Designing a minibinder against a CobQ/CobB/MinD/ParA domain protein

A site made largely of loops poses a mixed chemical problem. Exposed backbone groups and charged side chains lie beside nonpolar ones, so a binder must cover the greasy parts without leaving polar groups buried and unpaired. The target here, a CobQ/CobB/MinD/ParA nucleotide binding domain-containing protein from Pseudomonadota, presents such a site.

Target sequence: MARHIAVASPKGGVGKTMIALQLAGAFAARGERVCLVDHDPQGSCLIFGKVAANANIELPFVPTTATVRGFDTYIHDYPPGLADTFGLCRTVVVPTLLDAASYLVHKRGLRHFQELGLRVIPVAQRVRTDRKEQRDLLKHFEDGVVLRDRALYANCYGKGLTVASARGMPYLGLAQSEIERLAQAVDGGGK

Starting minibinder, 84 residues: SEEEAFEKIIKLGKELGVDTSKYEELKDEFDPRFTLFNVFGGALKSEEPVTEEEFNKFLELGKEVNYTEEELNYMKKIYKRYNS

Predicted complex (target, then binder):
């Protein structure tokens, strides 16, 4: 039976699409057949597919706008908001930036998705630990995932790559470890 | 068969006012399990409430497309949320 993972957030501008792309790349690197389903009318995942094609990169996963058959894992990139359902997705990855306003909206979103009975994976995005305010908010992510603020994520996007498929970039191993921890959290915390 | 289940899903969606046109164009490509939940969600958002009889049809289609007990219970939870 194929698995379905939602990526969603109560507000936009939190790097949701980047996380969906990186997860898709990570699961594909394990040898899974991965479909990345773009539910956003802007088509941001499909745009990434065109970036990769222009760079002559064969994506290890398939971006679509429809939930098509034949895959082991489906990553669903949903528009921002407090949706009442993510279809058959029983797990939702919920990114946020670490400023006070973003975090307050994030907490409401987590409660909402938890009340729907979803397994919620919070992700702190673009984290800068040289900022006291962010360090203070990181205390709330002891059971969550932390992705640091790295130019590498945007650089990979511009080349049609994910960190799982990239080579020869500074600090790549650290970024790969962050995304692998996210993928492991999706798997159920290593069990 | 999955094709038979998919056709029943589309028929029920039409009866309940759901726009099913994209599923009809590309039916061989769509996953019936995920399509069922999308049609169910569309029906819940329509002007007319989904009756218990109509909801039971969605549950039976869920069984036909191999929903687990957890997935069937999730449909029930969502239905209750829209009827409260």
């Amino acid at each position: 039976m194929a698995r379905h993972i939602a990526v969603a957030s109560p507000k936009g501008g939190v790097g949701k699409t980047m996380i969906a792309l990186q997860l898709a790349g990570a699961f594909a690197a394990r040898g899974e057949r991965v479909c990345l389903v773009d539910h956003d009318p802007q088509g941001s995942c499909l745009i990434f597919g065109k970036v990769a094609a222009n760079a002559n990169i064969e994506l290890p996963f398939v971006p679509t706008t429809a939930t098509v058959r034949g895959f082991d894992t489906y990553i669903h990139d949903y528009p921002p908001g407090l949706a009442d359902t993510f279809g058959l997705c029983r797990t939702v990855v919920v990114p946020t930036l670490l400023d006070a306003a973003s975090y307050l909206v994030h907490k409401r979103g987590l409660r909402h998705f938890q009340e729907l009975g979803l397994r919620v994976i919070p992700v702190a995005q673009r984290v800068r630990t040289d900022r006291k305010e962010q360090r203070d908010l990181l205390k709330h992510f002891e059971d969550g995932v932390v992705l640091r603020d790295r130019a590498l994520y945007a650089n990979c996007y511009g080349k049609g790559l994910t960190v799982a498929s990239a080579r020869g970039m500074p600090y790549l191993g650290l970024a790969q470890s962050e995304i692998e921890r996210l993928a492991q959290a999706v798997d159920g915390g290593g069990k | 068969s999955e094709e038979e289940a998919f056709e029943k899903i589309i028929k029920l969606g039409k009866e309940l006012g759901v726009d099913t046109s994209k599923y009809e164009e590309l039916k061989d490509e769509f996953d019936p399990r995920f399509t069922l939940f999308n049609v169910f969600g569309g029906a819940l958002k329509s002007e007319e409430p989904v009756t218990e009889e109509e909801f039971n049809k969605f549950l039976e289609l869920g069984k036909e497309v191999n929903y687990t007990e957890e997935e069937l219970n999730y449909m029930k939870k969502i239905y209750k949320r829209y009827n409260s």

Every structure and outcome below is a computational prediction, and none is an experimental measurement. Each step mutates the binder, starting from the best design so far, and is compared with that design.

What does D31L do to the binder's contact loop? D31 forms a backbone-to-backbone hydrogen bond with target T67. The variant ranks worse and is dropped. It has no reliable modelled pose, but since leucine keeps the same backbone groups, aspartate may matter for shaping the loop.

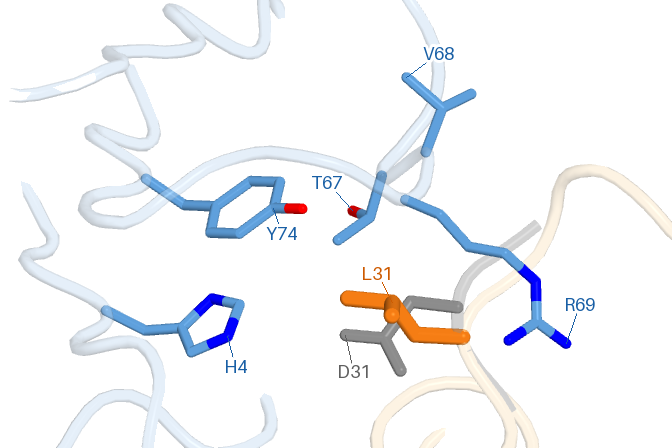
D31L near target H4, T67, V68 and R69, with the old side chain gray, the new one orange and target residues blue. Dashes in these pictures mark polar contacts in a single prediction; a bond that most other predictions lack is treated as absent in the text.

How does E29D+P32A fare on either side of that position? Binder E29 pairs its backbone with that of target R69, which P32 in helix 3 only grazes. Predicted affinity is about the same, and the starting design stays. The variant's placement is too uncertain to assign new contacts.

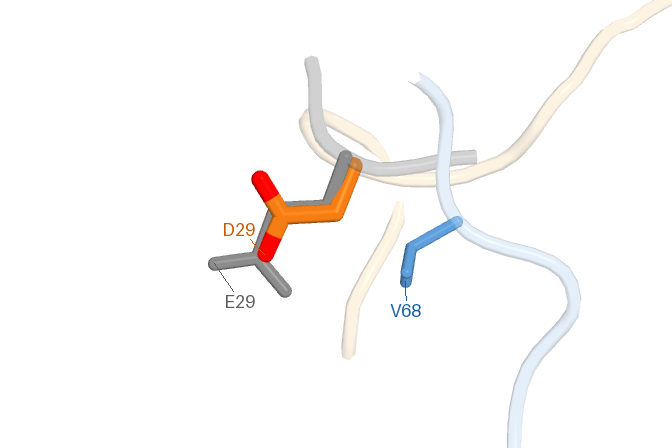
E29D beside target V68.

What happens with E71I+R81V in helix 5? E71 rests against target L88, while R81 forms a salt bridge with target D84 and touches L116. The pair is predicted to destabilize the complex and is not kept. Without a dependable structure, the cost cannot be traced to either mutation.

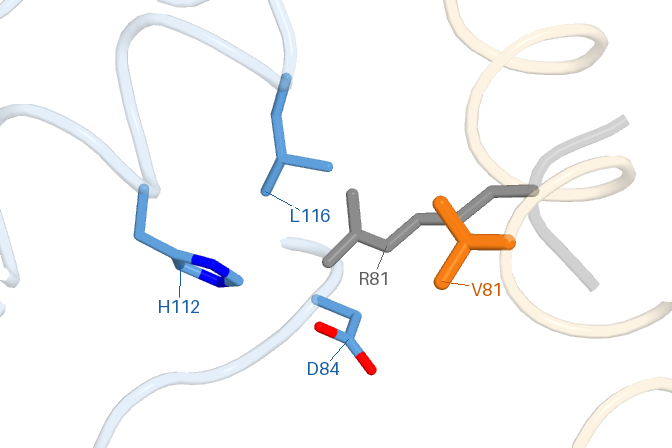
R81V with target D84, H112 and L116.

Does V50K make a difference? V50 lies in a binder loop with no lasting target contact. The ranking hardly moves, so the starting design remains. The new pose is uncertain, though the outcome fits a position outside the interface.

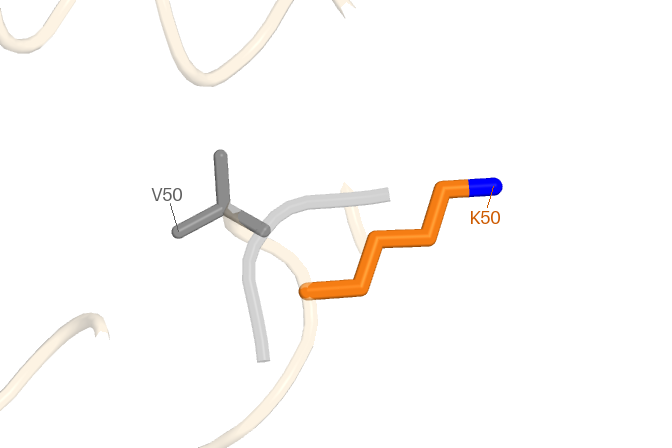
V50K, with no target residue near enough to draw.

What comes of F37M+R81W? F37 in helix 3 lies against target T85, G87 and L88, and R81 meets target D84 and L116. Predicted affinity is much higher, and both mutations are carried forward. M37 keeps the same neighbors and adds a backbone hydrogen bond to T85. W81 lies against target A83 and H112, while binder K45 takes over the salt bridge to D84. Flexible methionine may follow the loop more closely, and tryptophan offers a broad packing face, but this step isolates neither.

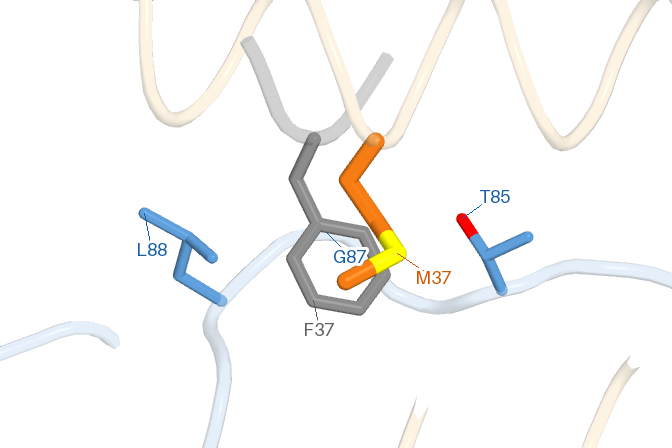
F37M against target T85, G87 and L88.

How does R33I+I78Y compare with this design? R33 in helix 3 leans on target L88, and I78 in helix 5 contacts target T85 and L116. The variant ranks far worse and is discarded. No trustworthy pose emerges. Tyrosine could crowd the space that isoleucine fills, losing arginine could be costly, or both.

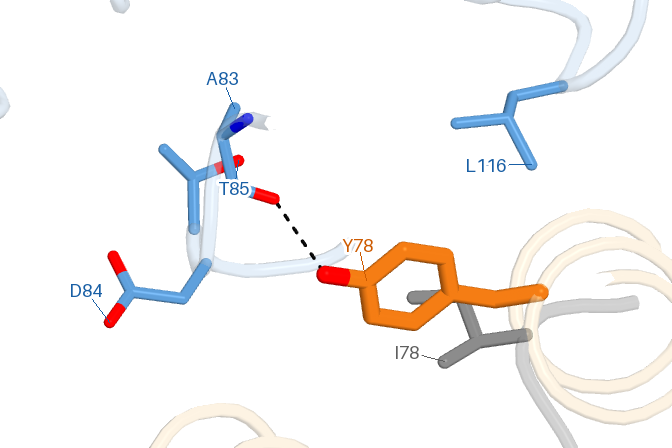
I78Y among target A83, D84, T85 and L116.

What is the effect of K45N in helix 3? K45 forms the salt bridge with target D84 and a hydrogen bond to the backbone of A83. Predicted affinity is lower, so lysine stays. Asparagine keeps the hydrogen bond but loses the salt bridge, which suggests that the charge pairing contributes.

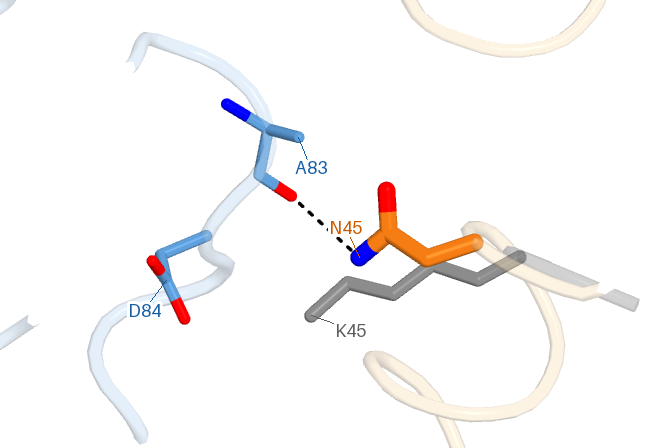
K45N beside target A83 and D84.

What about R33W on its own? The arginine it replaces lies along target L88. This mutation is predicted to destabilize the complex greatly and is rejected. The binder cannot be placed with confidence, but a rigid double ring may fit poorly where a slender, charged chain sits.

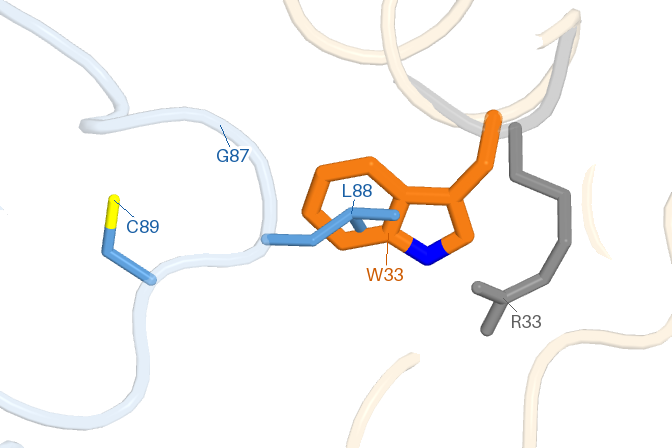
R33W laid onto the earlier design's pose, near target G87, L88 and C89.

And how does R33M behave? Methionine is long and flexible, like the arginine that touches target L88, but uncharged. Predicted affinity is far lower, and R33 is retained. Again the pose is unresolved. Bulk alone now seems an unlikely explanation, so arginine's charged, hydrogen-bonding tip may matter in a way the L88 contact does not reveal.

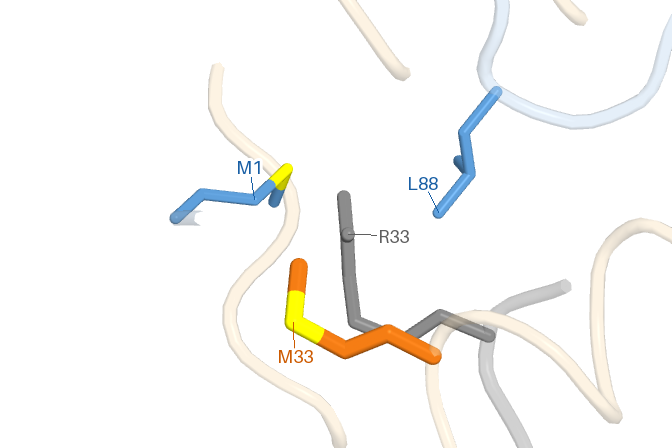
R33M near target M1 and L88.

What does K77L+W81V do in helix 5? K77 touches target L116, and W81 covers target A83 and H112. The variant ranks about level and is not adopted. Both new side chains meet L116, and binder Y82 gains hydrogen bonds to the target backbone at L82 and D84, while binder M37 and Y74 lose packing against T85. These shifts may cancel out, and tryptophan appears replaceable in this combination.

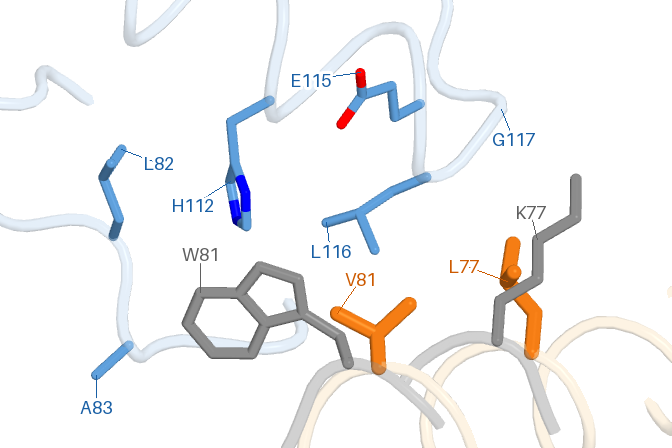
K77L+W81V with target A83, H112, E115 and L116.

Where does R33F+N38H leave the design? In helix 3, R33 contacts target L88 and N38 just brushes target G87. It ranks far worse, and neither mutation is kept. There is no reliable structure to inspect. The result matches the other replacements of R33, although histidine may share the blame.

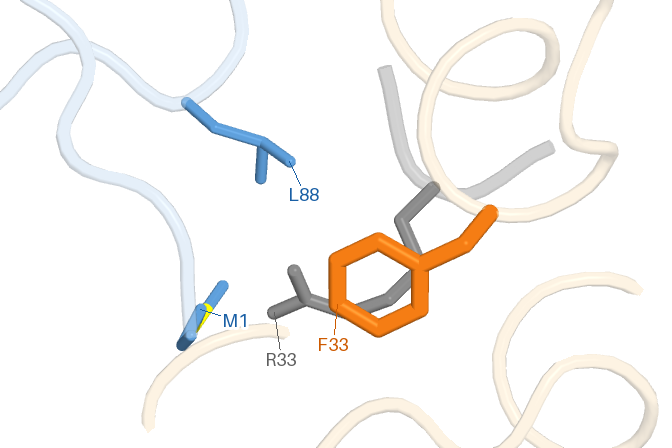
R33F near target M1 and L88.

What follows when Y82F removes a hydroxyl from helix 5? Y82 sits against target A83 and hydrogen-bonds to its backbone. The mutation is predicted to stabilize the complex and joins the best design so far. F82 keeps the packing without the hydrogen bond, so that bond perhaps does not repay the cost of taking the hydroxyl out of water.

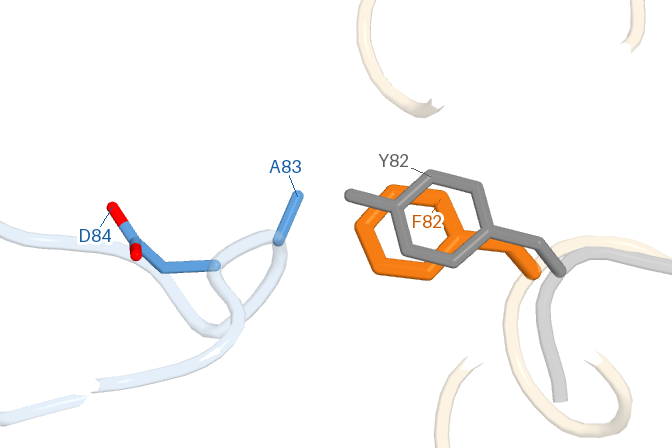
Y82F beside target A83 and D84.

How does the contact loop respond to F30V? F30 rests on target A66. The variant ranks far better and is carried forward. V30 makes a backbone hydrogen bond to target R69, and binder D31 regains the backbone pairing with T67 seen at the start. Binder Y23 now covers target A66, and binder K22 trades a hydrogen bond to T65 for packing. A smaller side chain plausibly lets the two backbones settle together.

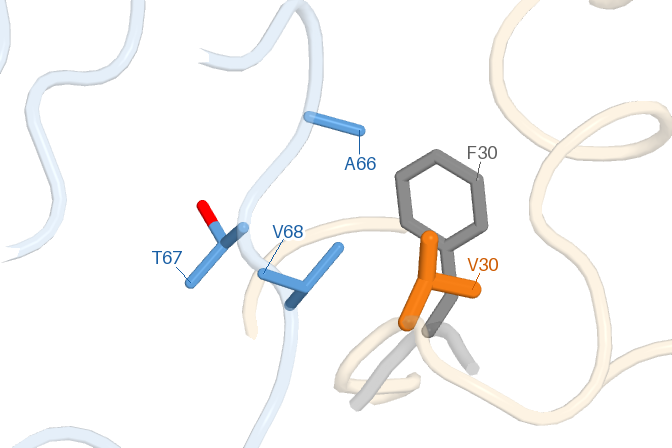
F30V with target A66, T67 and V68.

What does D28G+N38S change? D28 in the loop skims target R69, and N38 lightly touches target H39, T67, Y78 and G87. Predicted affinity is higher, and both mutations stay. G28 has no stable contact, and S38 only grazes H39. Binder K22 recovers its hydrogen bond to the target T65 backbone, while M37 loses its bond to T85. The contacts do not explain the gain, though a freer loop or less crowding might.

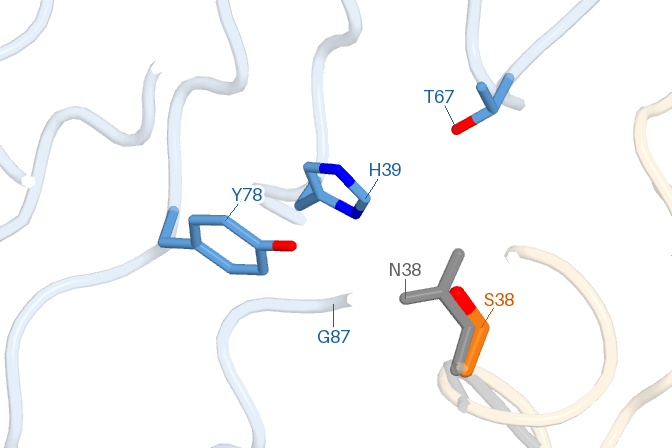
N38S among target H39, T67, Y78 and G87.

How does P32L+M37F turn out? P32 is at the edge of contact with target R69, and M37 lies on target T85 and G87. Predicted affinity is essentially unchanged, so the pair is not taken up. L32 makes no steady contact, F37 meets G87 and L88, and binder E70 loses a salt bridge to target R90. Methionine therefore does not seem essential at 37 in this setting.

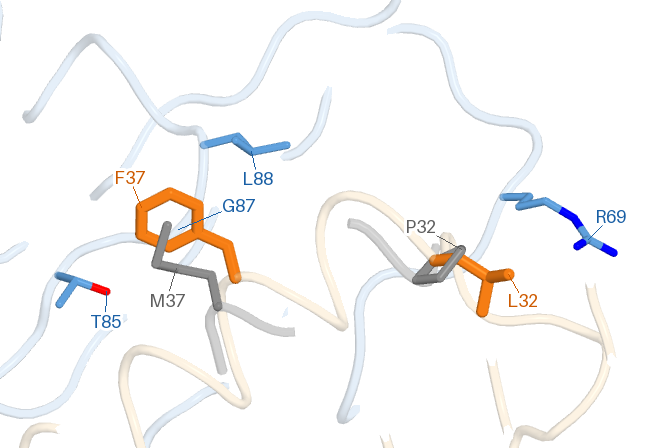
P32L+M37F with target R69, T85, G87 and L88.

The best design overall carries D28G+F30V+F37M+N38S+R81W+Y82F. It ranks far better than the start, and its interface is predicted with confidence.

Final sequence: SEEEAFEKIIKLGKELGVDTSKYEELKGEVDPRFTLMSVFGGALKSEEPVTEEEFNKFLELGKEVNYTEEELNYMKKIYKWFNS

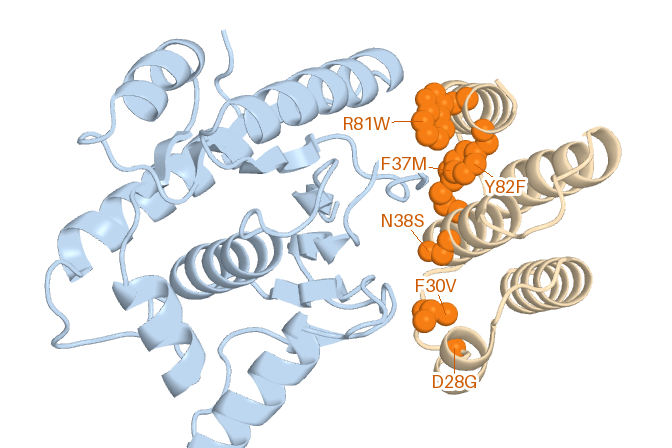
The final complex, with the target pale blue, the binder pale orange and side chains that differ from the start as orange spheres.

What, then, does this target want from a binder? The predictions favor a loop that pairs backbone to backbone with target T67 and R69, through binder D31 and E29, with valine preferred to phenylalanine between them. Binder K22 and Y23 flank this pairing at target T65 and A66. Small residues at 28 and 38 are favored together.

The predictions also favor broad nonpolar coverage. Binder F34, never varied here, lies against target H4, T67, H76 and L88, and either methionine or phenylalanine at 37 covers G87. Binder Y74 and I78 meet target T85 and L116, while W81 and F82 gather around A83, with phenylalanine preferred to tyrosine at 82.

Among the charged positions, the predictions favor arginine at 33 and a lysine at 45 that reaches target D84, with binder E2 and E70 also modelled in salt bridges to R69 and R90. The clearest thing to avoid is a hydrophobic replacement for R33, since every variant carrying one ranks far worse. Leucine at 31 and asparagine at 45 also lower predicted affinity, whereas I78Y, N38H, E71I and R81V are suspect only as members of unfavorable pairs.